Q: A methionine in one of the target's loops lies against the nanobody. The target is a GreA/GreB transcription elongation factor C-terminal domain-containing protein from Clostridia.

Target: MSRAAVSKRIYEMLIKHLTSIKEEKLNVIEKYYPVWTNERSDFQELMDSYIKSIENTIYNEIEVDDNASDACPFVIIGSQVMLKDSYTNKSEEVKIVSPFTEEMSFNVDSASYLSPMGRAFLLKKIEDDIKVETPMGIFQYIIESIEIPPDMF

Starting nanobody: EVQLVESGGGLVQAGGSLRLSCAASGFTLSNYNAYWYRQAPGKEREWVAAINEFGITSYADSVKGRFTISRDNSKNTVYLQMNSLKPEDTAVYYCNVKDVLYLNSKGQYWGQGTQVTVSS

Computed backbone of the complex, before any changes:
């Protein structure tokens, strides 16, 4: 597979993010899932899959290039994402958030990484066409932009 | 039929307490994040407090330490305990819930509001 170029700043942010997410996984299990349940198993599978994907990206799928942009090429937990709703053609901004650690934002729409919508956007790239089947129907979005908040660097 | 109904508002003297309730019917609150907003006459609606599906809470600076949001999923109800009330807390208080399965612009409901009046 060809490797994507990212700046050193983005590479270092991804390393920091990986550490932070591994800590969150352990803390959440200890605090919210102290005994085995289906919900604990679902959380562990989600986080383990996400962590493995970030690890694979860092070590096998990207290369550091001083000339590459400071844009993260895919959605991570904490990303602010501009989405185009394919049915209405309206754009909306959504932050992918932890439901356990981040105070809920009242000024920006958010999606928990546990929600079907939040899960669907994780690791997606700009211009990806994302379909999410829900009991209320199919929602379809195109990712227009991905922004990493300054506090994640 | 889906409804959110606020109750518990009224007239109270400064320093007093009120407990607001927001009862849902036609759907189950356990899959929703819940919010309280308020709107004073001639002012824009402002956020007051939030509680997510896991019970994690957040508060506007103006109410921290005085207001407590809580939920009782067995009664399908969200509460706002308001202590140490001030005249500037006078407003219509609105309950809002947002389905955790969807983006906020989809799958949300609003109540009609309950009046809180704090006399000096």
């Amino acid at each position: 597979m060809s490797r994507a170029a990212v700046s050193k700043r983005i590479y270092e942010m991804l390393i920091k993010h990986l550490t932070s997410i591994k800590e969150e996984k352990l803390n959440v299990i200890e605090k919210y899932y102290p005994v085995w349940t289906n919900e604990r198993s679902d959380f562990q599978e989600l986080m383990d899959s996400y962590i493995k994907s970030i690890e694979n990206t860092i070590y096998n799928e990207i290369e550091v290039d001083d000339n590459a942009s400071d844009a993260c090429p895919f959605v991570i937990i904490g990303s602010q994402v501009m989405l185009k709703d394919s049915y209405t053609n309206k754009s909306e901004e959504v932050k992918i958030v932890s439901p356990f650690t981040e105070e809920m934002s009242f000024n920006v729409d958010s999606a928990s990484y546990l929600s079907p919508m939040g899960r669907a956007f994780l690791l997606k790239k700009i211009e990806d066409d994302i379909k999410v089947e829900t009991p209320m129907g199919i929602f379809q979005y195109i990712i227009e932009s991905i922004e990493i908040p300054p506090d994640m660097f | 039929e889906v409804q959110l109904v606020e109750s518990g508002g009224g007239l109270v003297q400064a320093g007093g307490s009120l407990r607001l309730s927001c009862a849902a019917s036609g759907f189950t609150l356990s899959n929703y994040n819940a919010y309280w907003y308020r709107q004073a006459p001639g002012k824009e609606r402002e956020w007051v407090a939030a509680i997510n599906e896991f019970g994690i809470t957040s508060y506007a600076d103006s109410v921290k330490g005085r207001f407590t949001i809580s939920r009782d999923n067995s009664k399908n109800t969200v509460y706002l305990q308001m202590n140490s009330l001030k005249p500037e807390d006078t407003a219509v208080y609105y309950c809002n819930v947002k389905d955790v399965l969807y983006l906020n612009s989809k799958g949300q409901y609003w109540g009609q509001g309950t009046q809180v009046t704090v006399s000096s």

How are swaps in the nanobody judged?

A: Each variant is compared with the template, the best design so far. Structures and binding changes alike come from a model's prediction of the interface, not from measurement. Numbering is sequential along each chain, with no antibody scheme.

Q: What happens with Y to F at position 35, N to D at 52 and S to Y at 58?

A: Binder N52 hydrogen-bonds to the backbone of target P99 and rests on that methionine, M104. Binder Y35 and S58 graze M104, and S58 also target E103. Computed binding goes down. The model cannot place this variant confidently, so no one swap can be blamed.

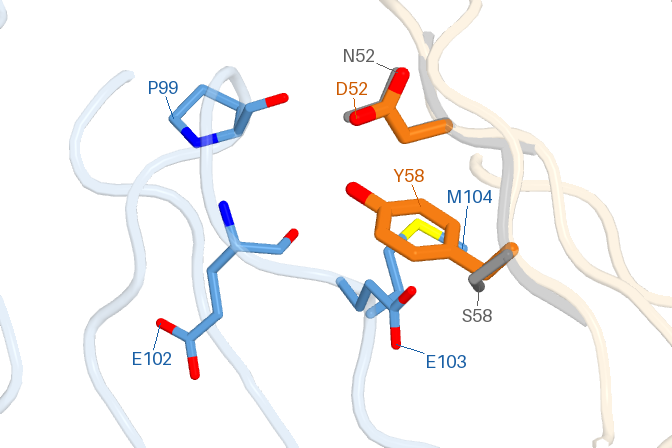
S to Y at 58 and N to D at 52, overlaid on the template's pose (old side chains gray, new orange), with target P99, E103 and M104 in blue. Here and below, any dashes link polar atoms that lie close in one sampled model; a bond that most other predictions lack is treated as absent in the text.

Q: And F to I at position 54?

A: This CDR2 ring lies against target P99, F100 and L114. The variant underperforms in silico and has no reliable pose. Isoleucine may be too small to cover that hydrophobic patch.

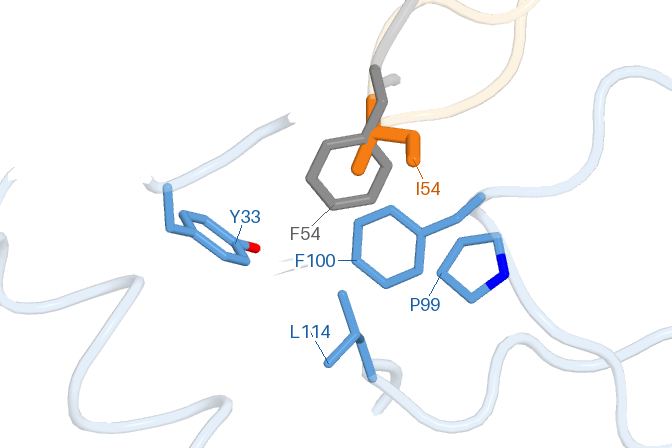
F to I at 54, with target P99, F100 and L114.

Q: What about N to A at position 52, I to V at 56 and S to Y at 105?

A: Binder N52 meets target P99 and M104, I56 meets target F100, and binder S105 has no steady partner. The set is predicted to impair binding. Its placement is uncertain, though alanine's inability to make the side-chain hydrogen bond may contribute.

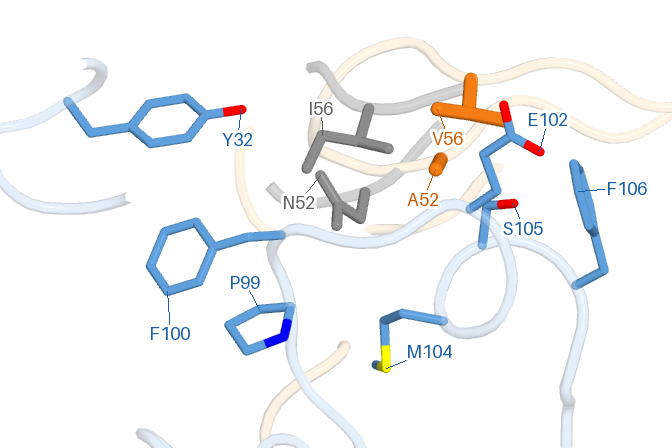
I to V at 56 and N to A at 52, with target P99, F100 and M104.

Q: How does V to P at position 100 fare?

A: Binder V100, in CDR3, only brushes target S115. Computed binding stays about level. Proline keeps the same light touch, and the template keeps valine.

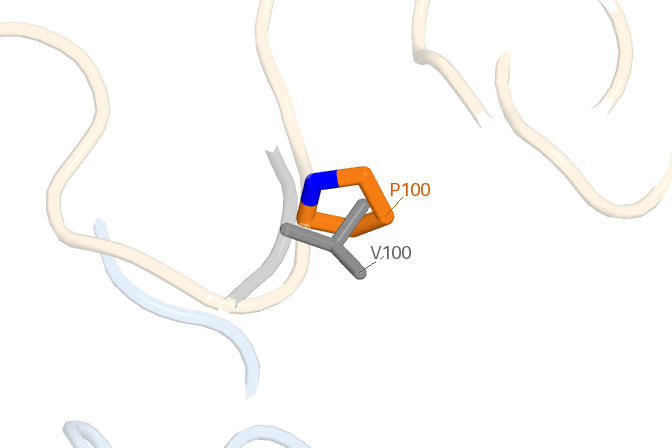
V to P at 100, with no target residue close enough to draw.

Q: And N to F at position 104?

A: Binder N104 just reaches target D109. The swap is predicted to boost binding and enters the template. The ring lies against target L83, E92, E93, V94, D109 and Y141, and its backbone hydrogen-bonds to D109. Binder L103 gives up Y141, while F54 gains target Y32. Phenylalanine probably buries a partly hydrophobic surface that asparagine leaves open.

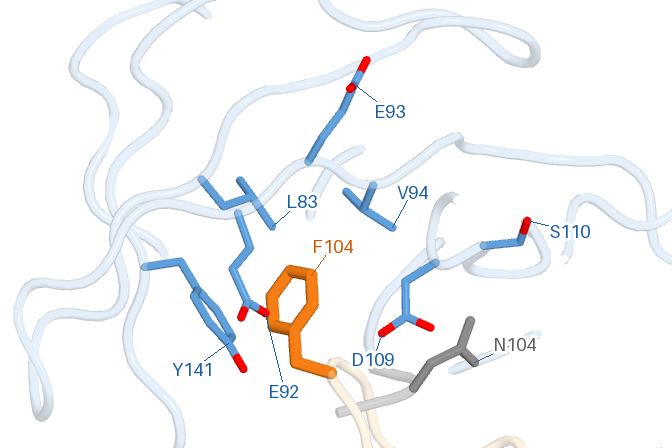
N to F at 104, with target L83, V94, D109 and Y141.

Q: What of N to D at position 33, I to L at 56 and L to R at 103?

A: Binder N33 touches target M104, I56 lies along target F100 to E102, and L103 sits among target V94, A111, M117 and F121. Computed binding drops sharply, leaving no trustworthy pose. Arginine's charge plausibly suits that hydrophobic pocket poorly, but the swaps are not separated.

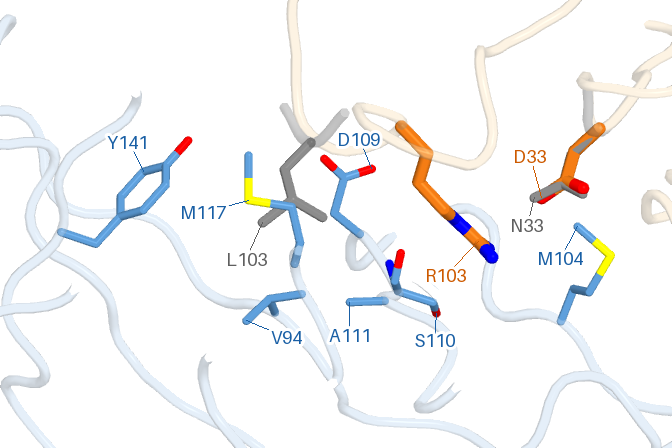
L to R at 103 and N to D at 33, overlaid on the template's pose, with target V94, M104 and M117.

Q: And L to F at position 101?

A: Binder L101 rests on target P116 and P135. The swap is predicted to diminish binding. Phenylalanine keeps only P116, while binder N33 loses target M104 and L103 loses target F121. The bulkier ring may nudge the nanobody out of its seat.

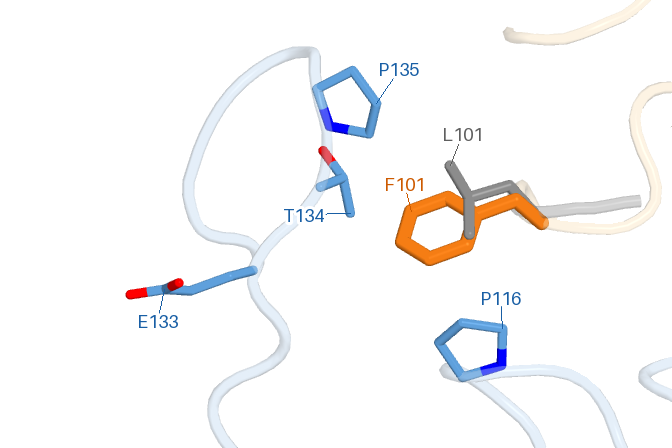
L to F at 101, with target P116 and P135.

Q: What does Y to F at position 102 do?

A: Binder Y102 lies against target T134, M136 and F139. Without its hydroxyl, computed binding goes down. The ring loses T134, and binder F54 and F104 lose target Y32 and Y141 respectively. The hydroxyl may help position the ring, though no hydrogen bond is evident.

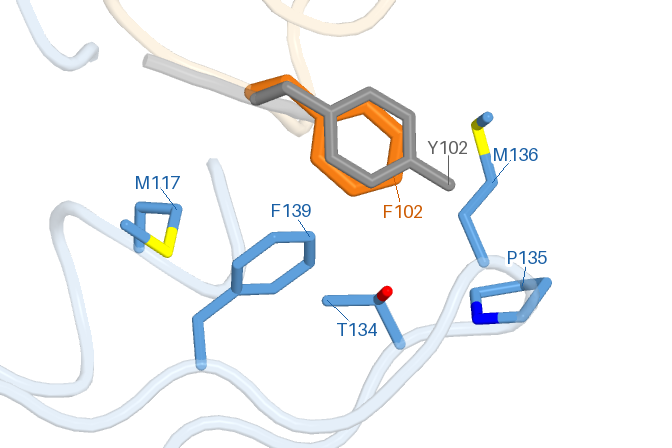
Y to F at 102, with target T134, M136 and F139.

Q: How about I to V at position 56, L to E at 103 and F to I at 104?

A: Binder I56 follows target F100 to E102, L103 fills the pocket by target M117, and F104 spans the patch around target V94. The variant underperforms in silico. Valine keeps the old contacts. Glutamate touches target A111 and hydrogen-bonds to the S112 backbone, and isoleucine reaches only target D109 and M117. Lost hydrophobic packing in CDR3 is the likely cost.

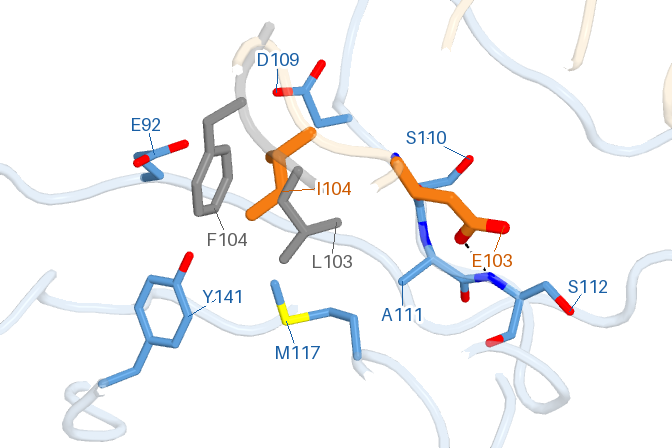
L to E at 103 and F to I at 104, with target D109, A111, S112 and M117.

Q: And N to W at position 52?

A: Binder N52 bonds to the target's P99 backbone beside M104. This swap is predicted to impair binding severely, and no dependable pose emerges. Tryptophan is probably too large for the space.

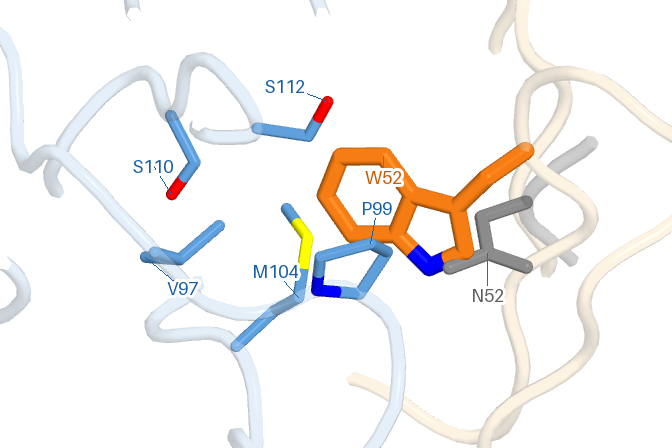
N to W at 52, with target P99 and M104.

Q: What about L to D at position 101?

A: The leucine contacts target P116 and P135. Aspartate outperforms it in silico and joins the template. It keeps only P116. Binder S58 trades a hydrogen bond to the target's E102 backbone for contact with E103, and I56 lets go of target T101 and E102. These contacts do not explain the gain; perhaps a partly exposed site prefers a small polar residue.

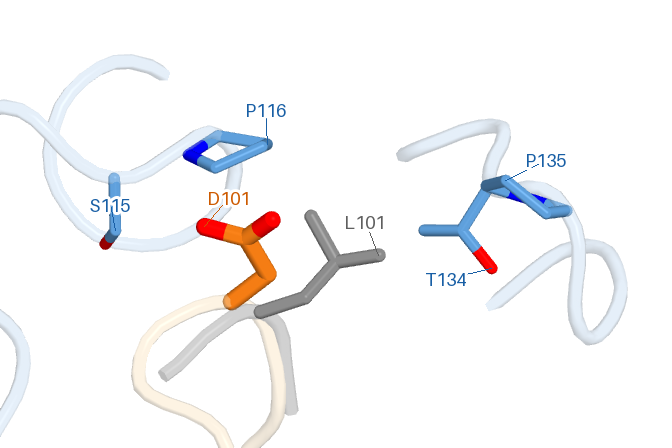
L to D at 101, with target P116 and P135.

Q: And I to V at position 56, F to S at 104 and G to F at 107?

A: Binder I56 touches target F100, F104 covers the target's V94 patch, and G107 grazes target M136. Computed binding falls. Valine adds target T101 and E102, and serine holds nothing steadily. Binder F107 meets target P135, M136 and F139, while Y102 loses M136 and F139. The new ring seems to displace its neighbor without making up for the uncovered patch.

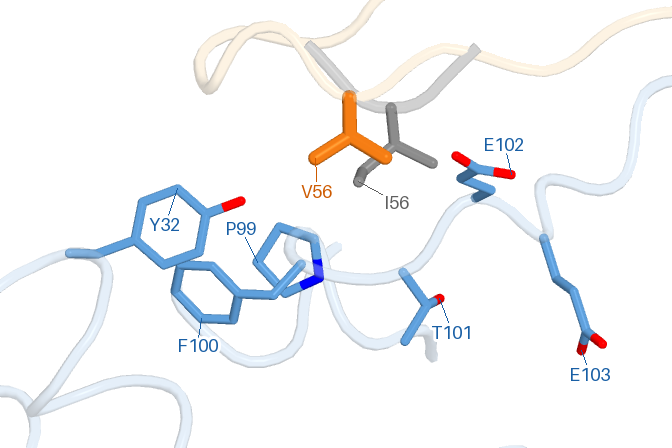
I to V at 56, with target F100, T101 and E102.

Q: What does G to H at position 107 do alone?

A: The glycine lightly touches target M136. The variant underperforms badly in silico. Histidine finds no steady partner and the pose shifts: binder Y102 leaves target T134 for E92 and V94, and D101 loses target P116. In this template, a side chain here may disturb CDR3.

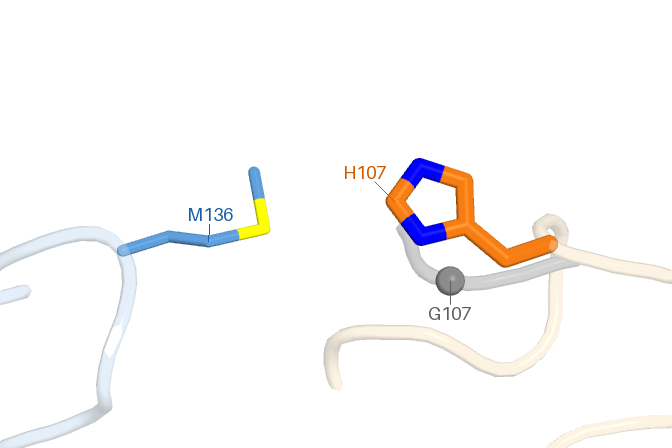
G to H at 107, with target M136.

Q: And V to P at position 100, on the current template?

A: The valine still only brushes target S115. This time computed binding goes down steeply. Proline brushes S115 too, so the contacts offer no explanation. With binder D101 and F104 now present, the loop may tolerate a rigid backbone less well.

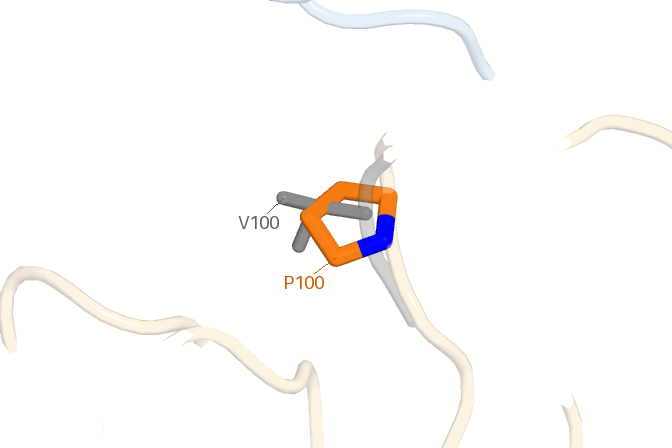
V to P at 100, with no target residue near enough to show.

Q: What about I to V at position 56, S to G at 58 and G to H at 107?

A: Binder I56 rests on target F100, S58 touches target E103 and hydrogen-bonds to the M104 backbone, and G107 grazes target M136. The combination is predicted to improve binding and becomes the template. Valine keeps F100, glycine skims E103 and M104, and histidine settles on M136. Binder T57 gains a backbone-to-backbone hydrogen bond with M104, and W47 reaches target S105. Binder L103 exchanges target V94 for Y141, and F104 loses its bond to target D109. Glycine may let CDR2 sit closer, but no swap earns sole credit, and histidine's effect apparently depends on its company.

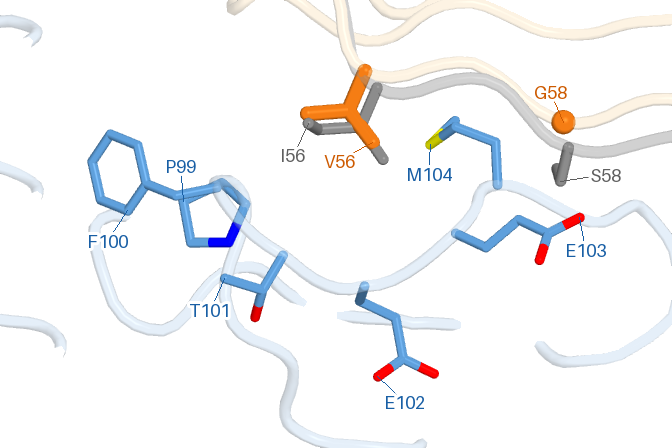
I to V at 56 and S to G at 58, with target F100, E103 and M104.

Q: How do A to V at position 50, V to Y at 56 and S to T at 105 fare?

A: Binder A50 touches target M104, V56 touches target F100, and binder S105 grazes target D109. The set is predicted to diminish binding greatly. Valine keeps M104, tyrosine spreads over target Y32, F100 to E102 and M104, and threonine skims target M136. Binder N33 and Y35 lose M104, which suggests crowding around that methionine.

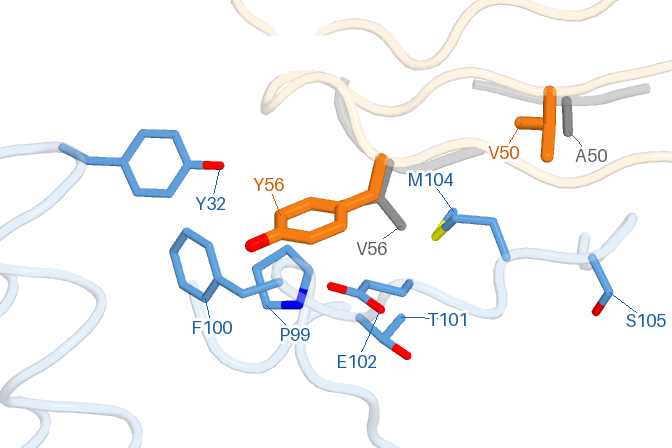
V to Y at 56 and A to V at 50, with target Y32, F100 and M104.

Q: And G to T at position 58?

A: Binder G58 skims target E103 and M104. Computed binding plunges. Threonine skims the same residues, but the pose shifts, binder T57 loses its bond to M104, and W47 loses target S105. A branched side chain probably obstructs the close approach of the backbones.

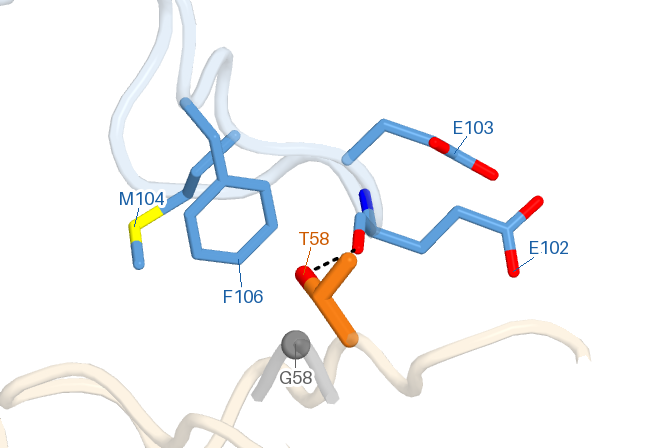
G to T at 58, with target E103 and M104.

Q: What of T to I at position 57, Y to H at 102 and F to L at 104?

A: Binder T57 pairs with the target's M104 backbone, Y102 lies on target T134, M136 and F139, and F104 covers the target's V94 patch. The variant underperforms by a wide margin in silico. Isoleucine loses the bond, histidine has no steady contact, and leucine only grazes target E92 and Y141. Both binder loops seem to loosen, and each swap's share is unknown.

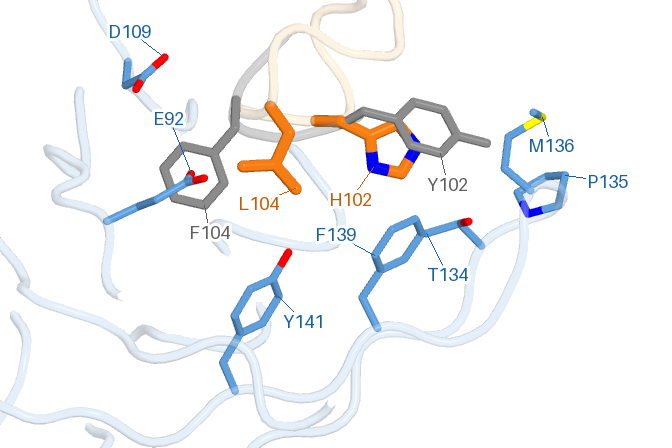
Y to H at 102 and F to L at 104, with target E92, M136, F139 and Y141.

Q: Which design comes out best?

A: The one carrying I to V at 56, S to G at 58, L to D at 101, N to F at 104 and G to H at 107. It far outperforms the start in silico, with a confidently predicted interface.

Final nanobody: EVQLVESGGGLVQAGGSLRLSCAASGFTLSNYNAYWYRQAPGKEREWVAAINEFGVTGYADSVKGRFTISRDNSKNTVYLQMNSLKPEDTAVYYCNVKDVDYLFSKHQYWGQGTQVTVSS

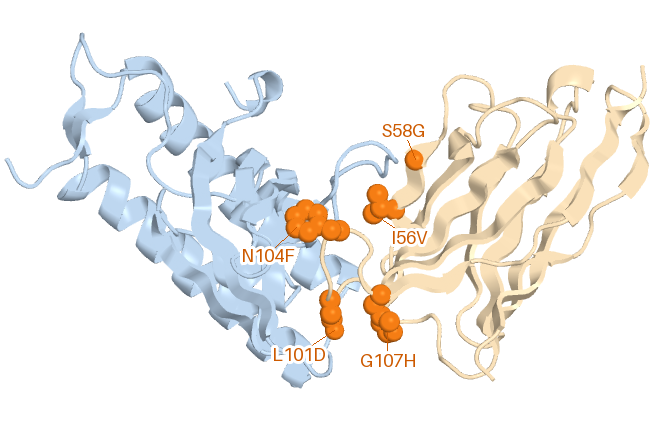
The final complex, with the target pale blue, the binder pale orange and side chains that differ from the start as orange spheres.

Q: What does this target want from a binder?

A: Along the target's P99 to F106 loop, the predictions favor a close fit. Binder N33, Y35, A50 and N52 surround target M104, N52 and T57 hydrogen-bond to the target's backbone, and aromatic W47 and F54 cover target F106 and F100. Compact V56 and G58 suit this arrangement.

In CDR3, they favor tyrosine at 102 against target M136 and F139, leucine at 103 in the pocket by target M117, and phenylalanine at 104 across target L83, V94 and Y141. Aspartate is preferred at 101, and binder K106 forms a salt bridge with target D85. Histidine at 107 is favored only alongside the CDR2 swaps.

They disfavor bulk at binder positions 52 and 101, threonine at 58, losing the ring at 54 or the hydroxyl at 102, and proline at 100 in the remodelled loop. Charge at 103 and smaller residues at 104 also look unfavorable, though that evidence comes mostly from combined swaps.